A minibinder for a Panacea domain protein

A phenylalanine on one of the target's helices is approached by both helices of the starting binder, within a long, largely hydrophobic site. The target is an antitoxin SocA-like Panacea domain-containing protein from Spongiibacter, and the binder has 66 residues. All structures and effects described here come from computer prediction, and none has been measured.

Target sequence: MTTFQDVSAYILHLADRAGIQVSNLKLQKLVYYCQGFSLGVTGKPLFDEEIVAWEHGPVVEPLYHQYKQFGKSPIPAPSIFQFNEDVFDDIQQDLIADVVNVFGREGAWSLREMTHKETTWLAHSADGKSGDGTVITKEELATFFRGNMPDQDYFDSFVQSANSITPENLVQIPDAISTAEDFVAWLKKA

Starting binder: MSRLMRLMSRRNAEEIVKSYYEIIKPKQMEEAGGESDVTLFVDAEPLEAMREFLKKYEEEEEEERR

The two are predicted to dock like this:
């Protein structure tokens, strides 16, 4: 299990390489999207700490306090000795990089406004303007980020098909196919 | 949101297809009594649907590169 410190350090590293400035508020939103998409895409969290619904959107509370001293100012990039990207597998590294590439150039307030329109935060706000401080569960995050993928119908269909294979129209998988990666590559060639 | 959804959907599409394989392989090995030399099969209809699913995101990736 990676940590929220691992995720935040990697975000700050990638943002620095891309020339993107990251404040504490922006970092909270980027970490939130990383966790949400990890849960939606892979079913696995990047960290165990809970995300809570604050006034300015979803927050990992201990992460907020770690960078509180910078206020609204950009957080400095970590040195190469302060993080280890090898704690992430290839999918996790790509996911975090994609979040930074897509959301990282948004302003912190713009990201805050985006989270205020999402059911994850809205379910924890009576007035749609202030969070109630309660936990946005990993189940809520997984459901929201999975349900906002355009191919949920394909996912459900494939899982159901895999559980009930029938003998009528079978195709032999070539013996050379020994891994899931080989299976995907084989389908792409055909 | 739409850009990230497309990028994550391409990666998600491959993970979904990988998950299908990871479900059928142990089930078919178990049905064959745990033999090491087991020929694996897939239903033709879901196979074609998976091909079209993967192809769809390859075409969208090409359009975004333009």
């Amino acid at each position: 299990m990676t940590t929220f410190q691992d995720v935040s350090a990697y975000i700050l590293h990638l943002a620095d390489r891309a020339g993107i400035q990251v404040s504490n508020l922006k970092l909270q939103k980027l970490v939130y999207y990383c966790q949400g998409f990890s849960l939606g895409v892979t079913g696995k969290p990047l960290f165990d700490e809970e995300i809570v619904a604050w006034e300015h959107g979803p927050v990992v509370e201990p992460l907020y306090h770690q960078y509180k001293q910078f206020g609204k100012s950009p957080i400095p990039a970590p040195s190469i000795f302060q993080f280890n990207e090898d704690v992430f597998d290839d999918i996790q590294q790509d996911l975090i990089a994609d979040v930074v590439n897509v959301f990282g150039r948004e302003g912190a307030w713009s990201l805050r406004e985006m989270t205020h329109k999402e059911t994850t935060w809205l379910a924890h706000s009576a007035d749609g303007k202030s969070g109630d401080g309660t936990v946005i569960t990993k189940e809520e995050l997984a459901t929201f980020f999975r349900g906002n993928m355009p191919d949920q119908d394909y996912f459900d269909s494939f899982v159901q098909s895999a559980n009930s294979i029938t003998p009528e129209n079978l195709v032999q998988i070539p013996d050379a196919i020994s891994t899931a990666e080989d299976f995907v590559a084989w389908l792409k060639k055909a | 949101m739409s850009r990230l959804m497309r990028l994550m959907s391409r990666r998600n599409a491959e993970e979904i297809v990988k998950s299908y394989y990871e479900i059928i392989k142990p089930k078919q090995m178990e049905e064959a009594g745990g033999e090491s030399d087991v020929t694996l099969f897939v239903d033709a209809e879901p196979l074609e649907a998976m091909r079209e699913f993967l192809k769809k995101y390859e075409e969208e990736e090409e359009e975004e590169r333009r």

That phenylalanine is target Phe158. The binder's first helix runs across the site, a short strand pairs with the target's strand at Val171, and the second helix lies against target Phe158 and Leu187. Each variant is built on and compared with the incumbent, the best design so far. All mutations are in the binder.

What happens on changing glutamate 15 to arginine, in the first helix?

Result: The predicted effect is large and positive, and this variant becomes the incumbent. Glu15 has no lasting contact, whereas Arg15 lies against target Ile91, and binder Met5 gains target Phe144 and Phe145. A positive charge probably suits the nearby target Asp94 and Asp98 better than a negative one.

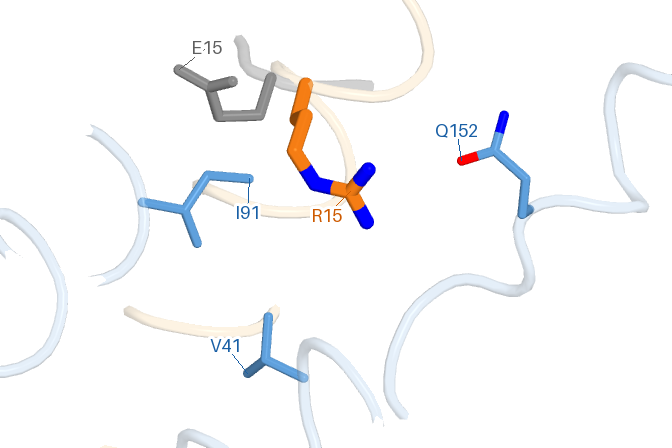
Glutamate 15 to arginine near target Val41, Ile91 and Gln152, with the old side chain gray, the new one orange and target residues blue. Each close-up shows one of several predicted models, with close polar atoms joined by dashes; the text goes by what most predictions agree on, which may be fewer bonds.

What follows from arginine 3 to leucine, tyrosine 21 to glutamine and glutamate 22 to glutamine, all in the first helix?

Result: The predicted effect is strongly negative, so the incumbent stays. The variant cannot be placed reliably on the target. Before, Arg3 forms a salt bridge with target Glu106, Glu22 touches target Ala180, and Tyr21 covers target Ile177 through Ala180 and Phe183. Losing that broad aromatic contact is a plausible cause, but no mutation is isolated.

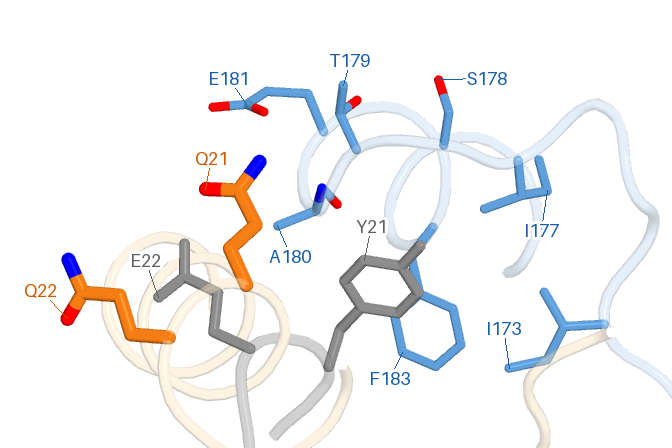
Tyrosine 21 and glutamate 22 to glutamine, laid onto the earlier pose near target Ile177, Ala180 and Phe183.

How does the design respond to isoleucine 24 to leucine, phenylalanine 41 to tyrosine and leucine 47 to alanine?

Result: The predicted effect is plainly negative, and none is kept. Binder position 24 trades target Ala162 for Ile165, while position 41 keeps its strand contacts. In the second helix, Leu47 fits against target Val171, Trp186 and Leu187, but alanine only grazes Leu187. That lost hydrophobic bulk is the likeliest explanation.

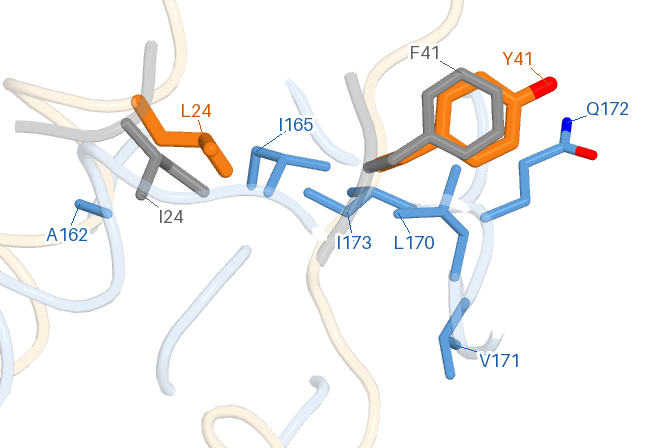
Phenylalanine 41 to tyrosine and isoleucine 24 to leucine, near target Ala162, Ile165, Leu170 and Gln172.

What about tyrosine 20 to isoleucine with proline 46 to leucine, one in each helix?

Result: The pair has a clearly positive predicted effect and joins the incumbent. Tyr20 contacts target Phe158, Ala162 and Phe183, whereas Ile20 moves to target Phe155. Leu46 meets target Phe158 as proline does. A compact branched side chain may fit this aromatic surface better, and leucine may steady the second helix, but their shares cannot be separated.

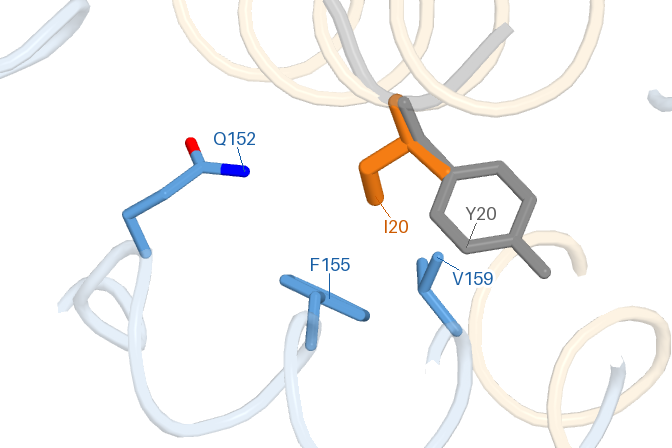
Tyrosine 20 to isoleucine near target Gln152, Phe155 and Val159, with the old binder laid onto the new pose.

Does arginine 51 to lysine, in the second helix, matter?

Result: The predicted effect is neutral, and Arg51 stays. Both side chains rest on target Leu187, and lysine also reaches target Ala190. Either long, positive residue seems adequate.

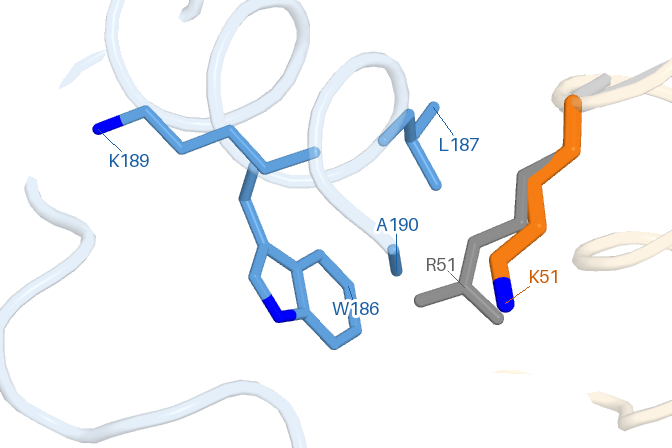
Arginine 51 to lysine beside target Trp186, Leu187 and Ala190.

What comes of leucine 4 to proline, phenylalanine 41 to tyrosine and glutamate 58 to aspartate?

Result: Together they have a plainly positive predicted effect, and all enter the incumbent. Pro4, near the start of the first helix where proline is often tolerated, retains target Phe103, Glu106 and Met114 but gives up Val102. Tyr41 keeps target Leu170 through Gln172, and Asp58 preserves the salt bridge to target Lys188. Binder Met1 and Met5 gain target Asn148, while Arg15 leaves target Ile91. These modest shifts do not identify the cause.

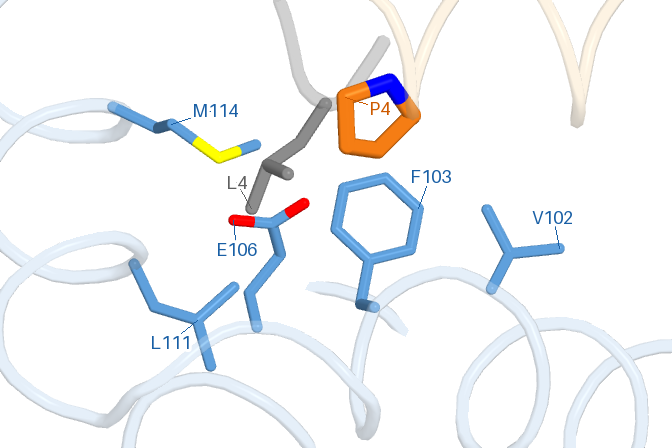
Leucine 4 to proline among target Val102, Phe103, Glu106 and Met114.

How do isoleucine 16 to tryptophan, lysine 18 to glutamine and alanine 49 to glutamate fare?

Result: The predicted effect is clearly negative, leaving the incumbent in place. Trp16 touches the same target Pro150, Phe155 and Phe158 as isoleucine. Gln18 loses the salt bridge to target Glu181, and Glu49 presses on target Phe158, which alanine only brushes. This variant alone cannot apportion the loss.

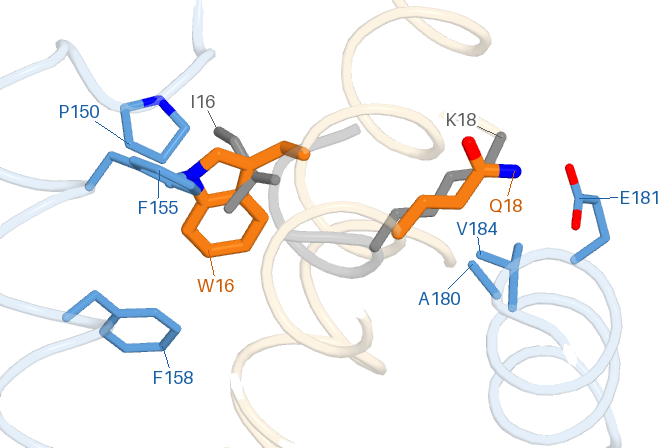
Isoleucine 16 to tryptophan and lysine 18 to glutamine, near target Pro150, Phe155, Phe158 and Glu181.

What if isoleucine 16 to tryptophan and alanine 49 to glutamate come with aspartate 43 to proline, in the strand?

Result: Again the predicted effect is negative, and the variant is set aside. Trp16 leaves target Phe155 and Phe158 for Met149 and Pro150. Pro43 contacts target Phe158 and Leu170, where Asp43 hardly engages the target, and Glu49 hydrogen bonds to target Tyr154. These additions do not offset whatever is lost.

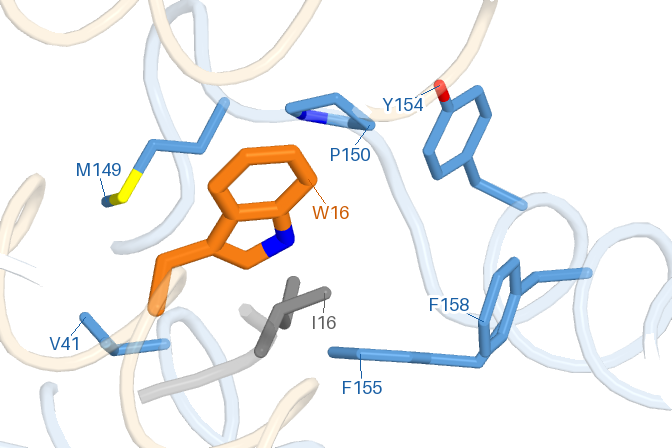
Isoleucine 16 to tryptophan near target Met149, Pro150, Phe155 and Phe158.

What does isoleucine 16 to tryptophan do alone?

Result: Its predicted effect is plainly negative, so Ile16 remains. The ring sits against target Val41, Met149 and Pro150, away from both phenylalanines, and binder Ile20 also loses target Phe158. Tryptophan appears too bulky for the packing around it, which could account for the preceding two losses.

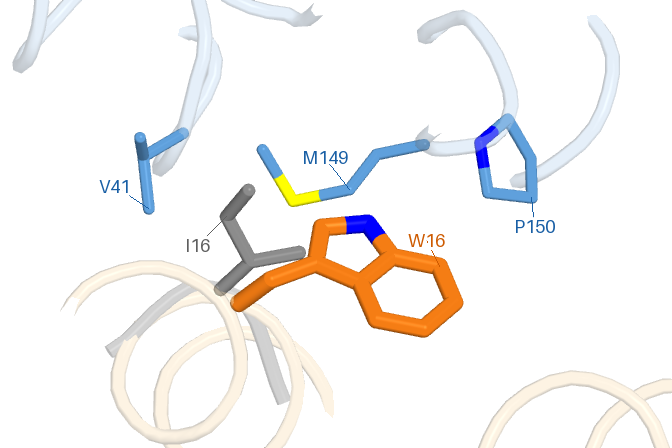
Isoleucine 16 to tryptophan near target Val41, Met149 and Pro150, with the old binder laid onto the new pose.

And if isoleucine 16 to tryptophan accompanies serine 9 to glutamine and lysine 27 to glutamine?

Result: The incumbent holds, as the predicted effect is clearly negative. Trp16 again abandons the target's Phe155 and Phe158. Gln9, like serine, only skims the target, and Gln27 loses the hydrogen bond to target Asn163. Since tryptophan is unfavorable alone, the glutamines' roles are uncertain.

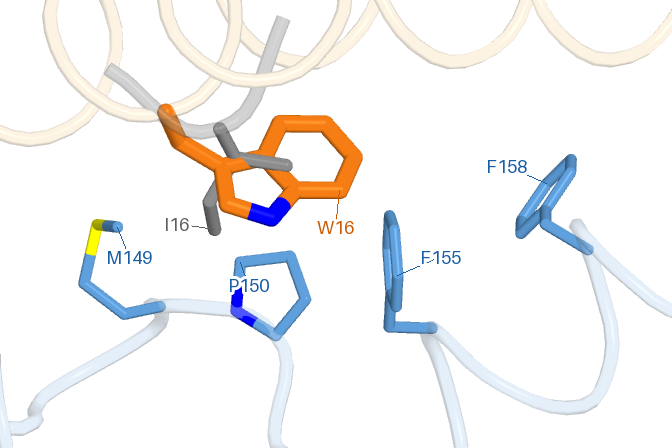
Isoleucine 16 to tryptophan with target Met149, Pro150, Phe155 and Phe158.

What is the effect of leucine 7 to glutamate, in the first helix?

Result: The predicted effect is negligible, and Leu7 is retained. Both residues touch target Val102. The position is probably exposed enough for glutamate's carbons to make that contact while its charge faces water.

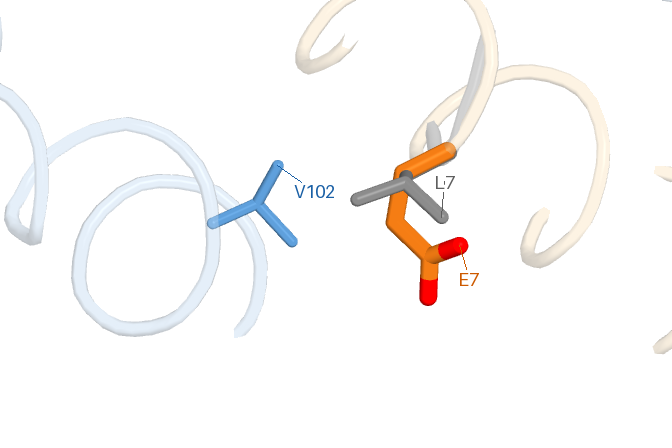
Leucine 7 to glutamate beside target Val102.

How about valine 38 to isoleucine, in the loop before the strand?

Result: The prediction is essentially unchanged, as is the incumbent. Neither residue holds a contact with the target, so the extra carbon presumably has nothing there to cover.

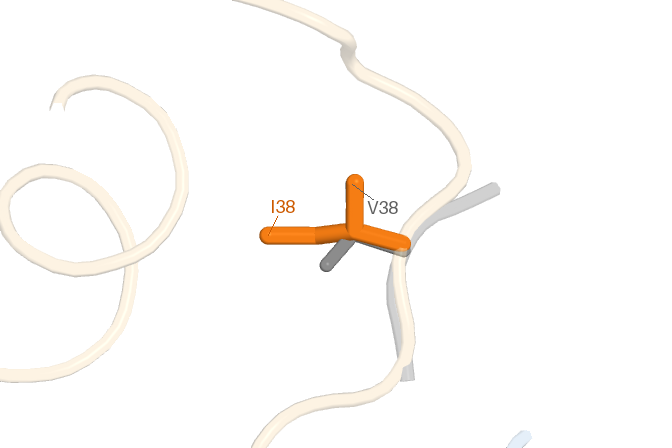
Valine 38 to isoleucine, with no target residue close enough to draw.

What does aspartate 43 to proline do by itself?

Result: The predicted effect is neutral, and Asp43 stays. Aspartate lightly touches target Thr166, Asn169 and Leu170, while proline sits against target Ile165 and Leu170. Added contact need not improve a design.

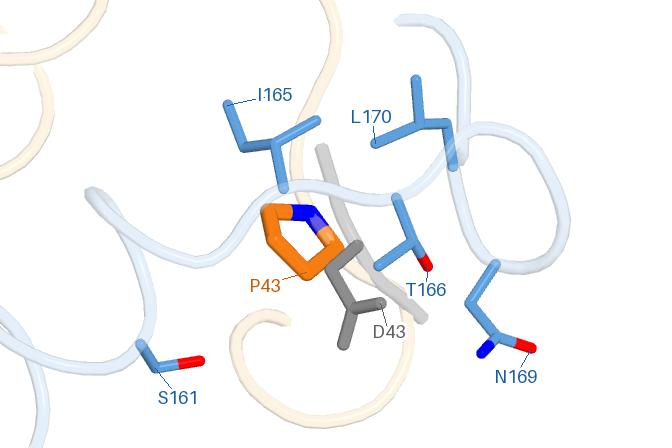
Aspartate 43 to proline near target Ile165, Thr166, Asn169 and Leu170.

What happens when asparagine 12 to leucine joins isoleucine 16 to tryptophan?

Result: The net predicted effect is neutral, so neither is adopted. Asn12 touches target Met149 and Pro150, whereas Leu12 reaches target Phe37, Val41 and Pro150. Trp16 keeps target Phe155 but loses Phe158. Because tryptophan alone is negative, leucine seems to compensate, perhaps through that hydrophobic packing. Its value beside Ile16 is untested.

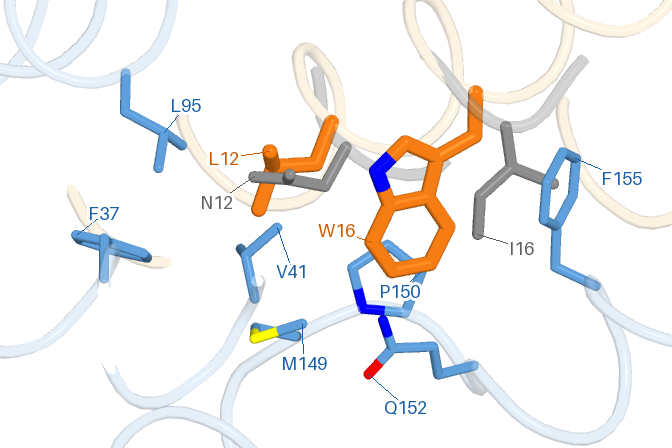
Isoleucine 16 to tryptophan and asparagine 12 to leucine, near target Phe37, Val41, Pro150 and Phe155.

What does lysine 18 to glutamine do on its own?

Result: There is no appreciable predicted effect, and Lys18 remains. Glutamine keeps target Ala180 and Val184 but loses the salt bridge to target Glu181. That pairing appears dispensable, as salt bridges exposed to water often are.

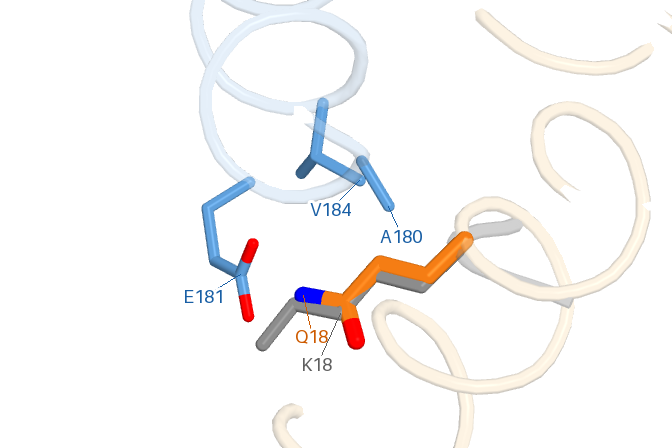
Lysine 18 to glutamine near target Ala180, Glu181 and Val184.

How does lysine 27 to histidine, late in the first helix, compare?

Result: The predicted effect is plainly negative, and the incumbent keeps Lys27. Lysine hydrogen bonds to target Asn163, which histidine scarcely reaches. Lysine's length and flexibility probably matter, consistent with Gln27 also missing this bond.

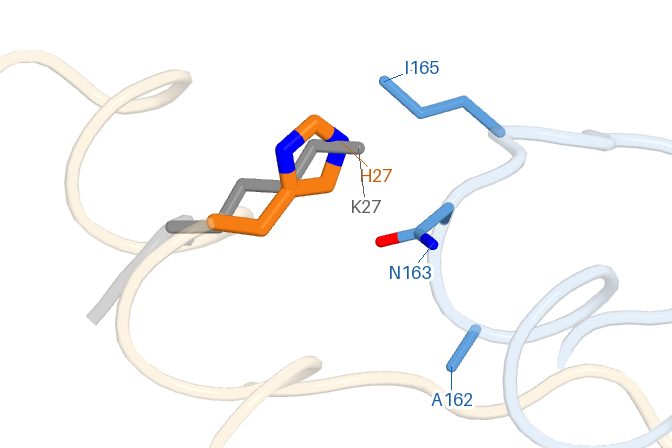
Lysine 27 to histidine near target Ala162, Asn163 and Ile165.

What follows from serine 19 to tryptophan, glutamine 28 to isoleucine and alanine 44 to histidine?

Result: The predicted effect is large and negative, and none is carried forward. Trp19 reaches target Ile91, whereas serine grazes target Phe155, and Ile28 loses a faint contact with target Ile165. His44 keeps the backbone hydrogen bond to target Asn169 and adds Val171. Meanwhile, binder Ile16 and Met50 both lose target Phe158. The added bulk may displace the helices, though no single mutation can be blamed.

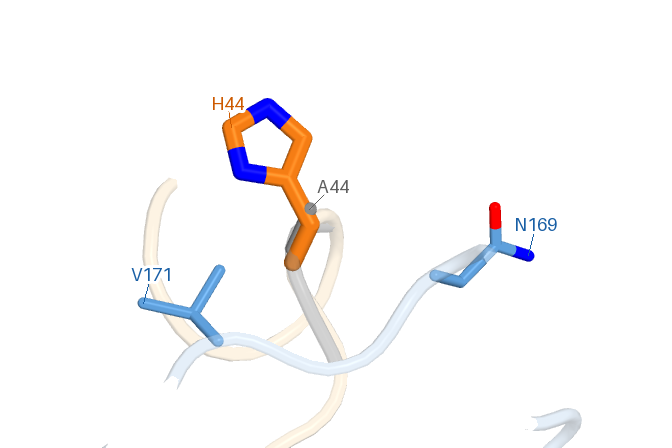
Alanine 44 to histidine beside target Asn169 and Val171.

The best design overall carries Pro4, Arg15, Ile20, Tyr41, Leu46 and Asp58. Its predicted improvement over the start is large, and its interface is modelled with confidence. Here Arg15 forms a salt bridge with target Asp98.

Final binder: MSRPMRLMSRRNAERIVKSIYEIIKPKQMEEAGGESDVTLYVDAELLEAMREFLKKYDEEEEEERR

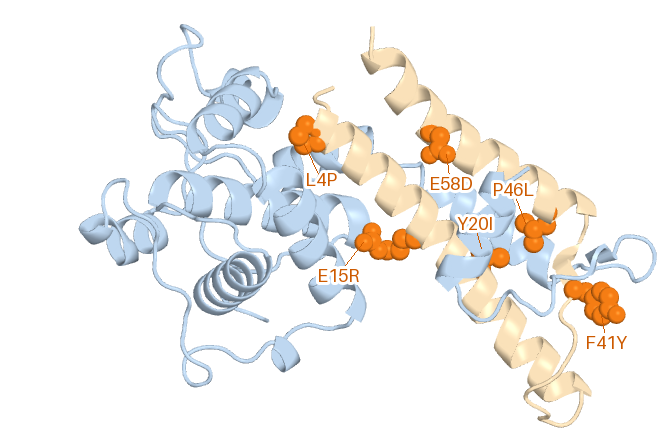
The final complex, with the target pale blue, the binder pale orange and the side chains that differ from the start as orange spheres.

The predictions favor a binder that surrounds target Phe155 and Phe158 with medium-sized hydrophobic side chains, supplied by Ile16, Ile20, Leu46 and Met50, and covers target Phe37 with Met5 and Met8. They favor arginine at binder position 15, near the target's aspartates, and lysine at 27, reaching target Asn163. Binder Tyr21 against target Phe183 and Leu47 against target Trp186 and Leu187 look worth keeping, although each was changed only alongside other residues. Binder positions 40, 42 and 44 provide backbone hydrogen bonds along the target's strand, while 7, 18, 38, 43 and 51 tolerate the substitutions tried. The predictions advise against glutamate at 15, histidine at 27, tryptophan at 16 without a compensating neighbor, and added bulk that draws the helices away from target Phe158.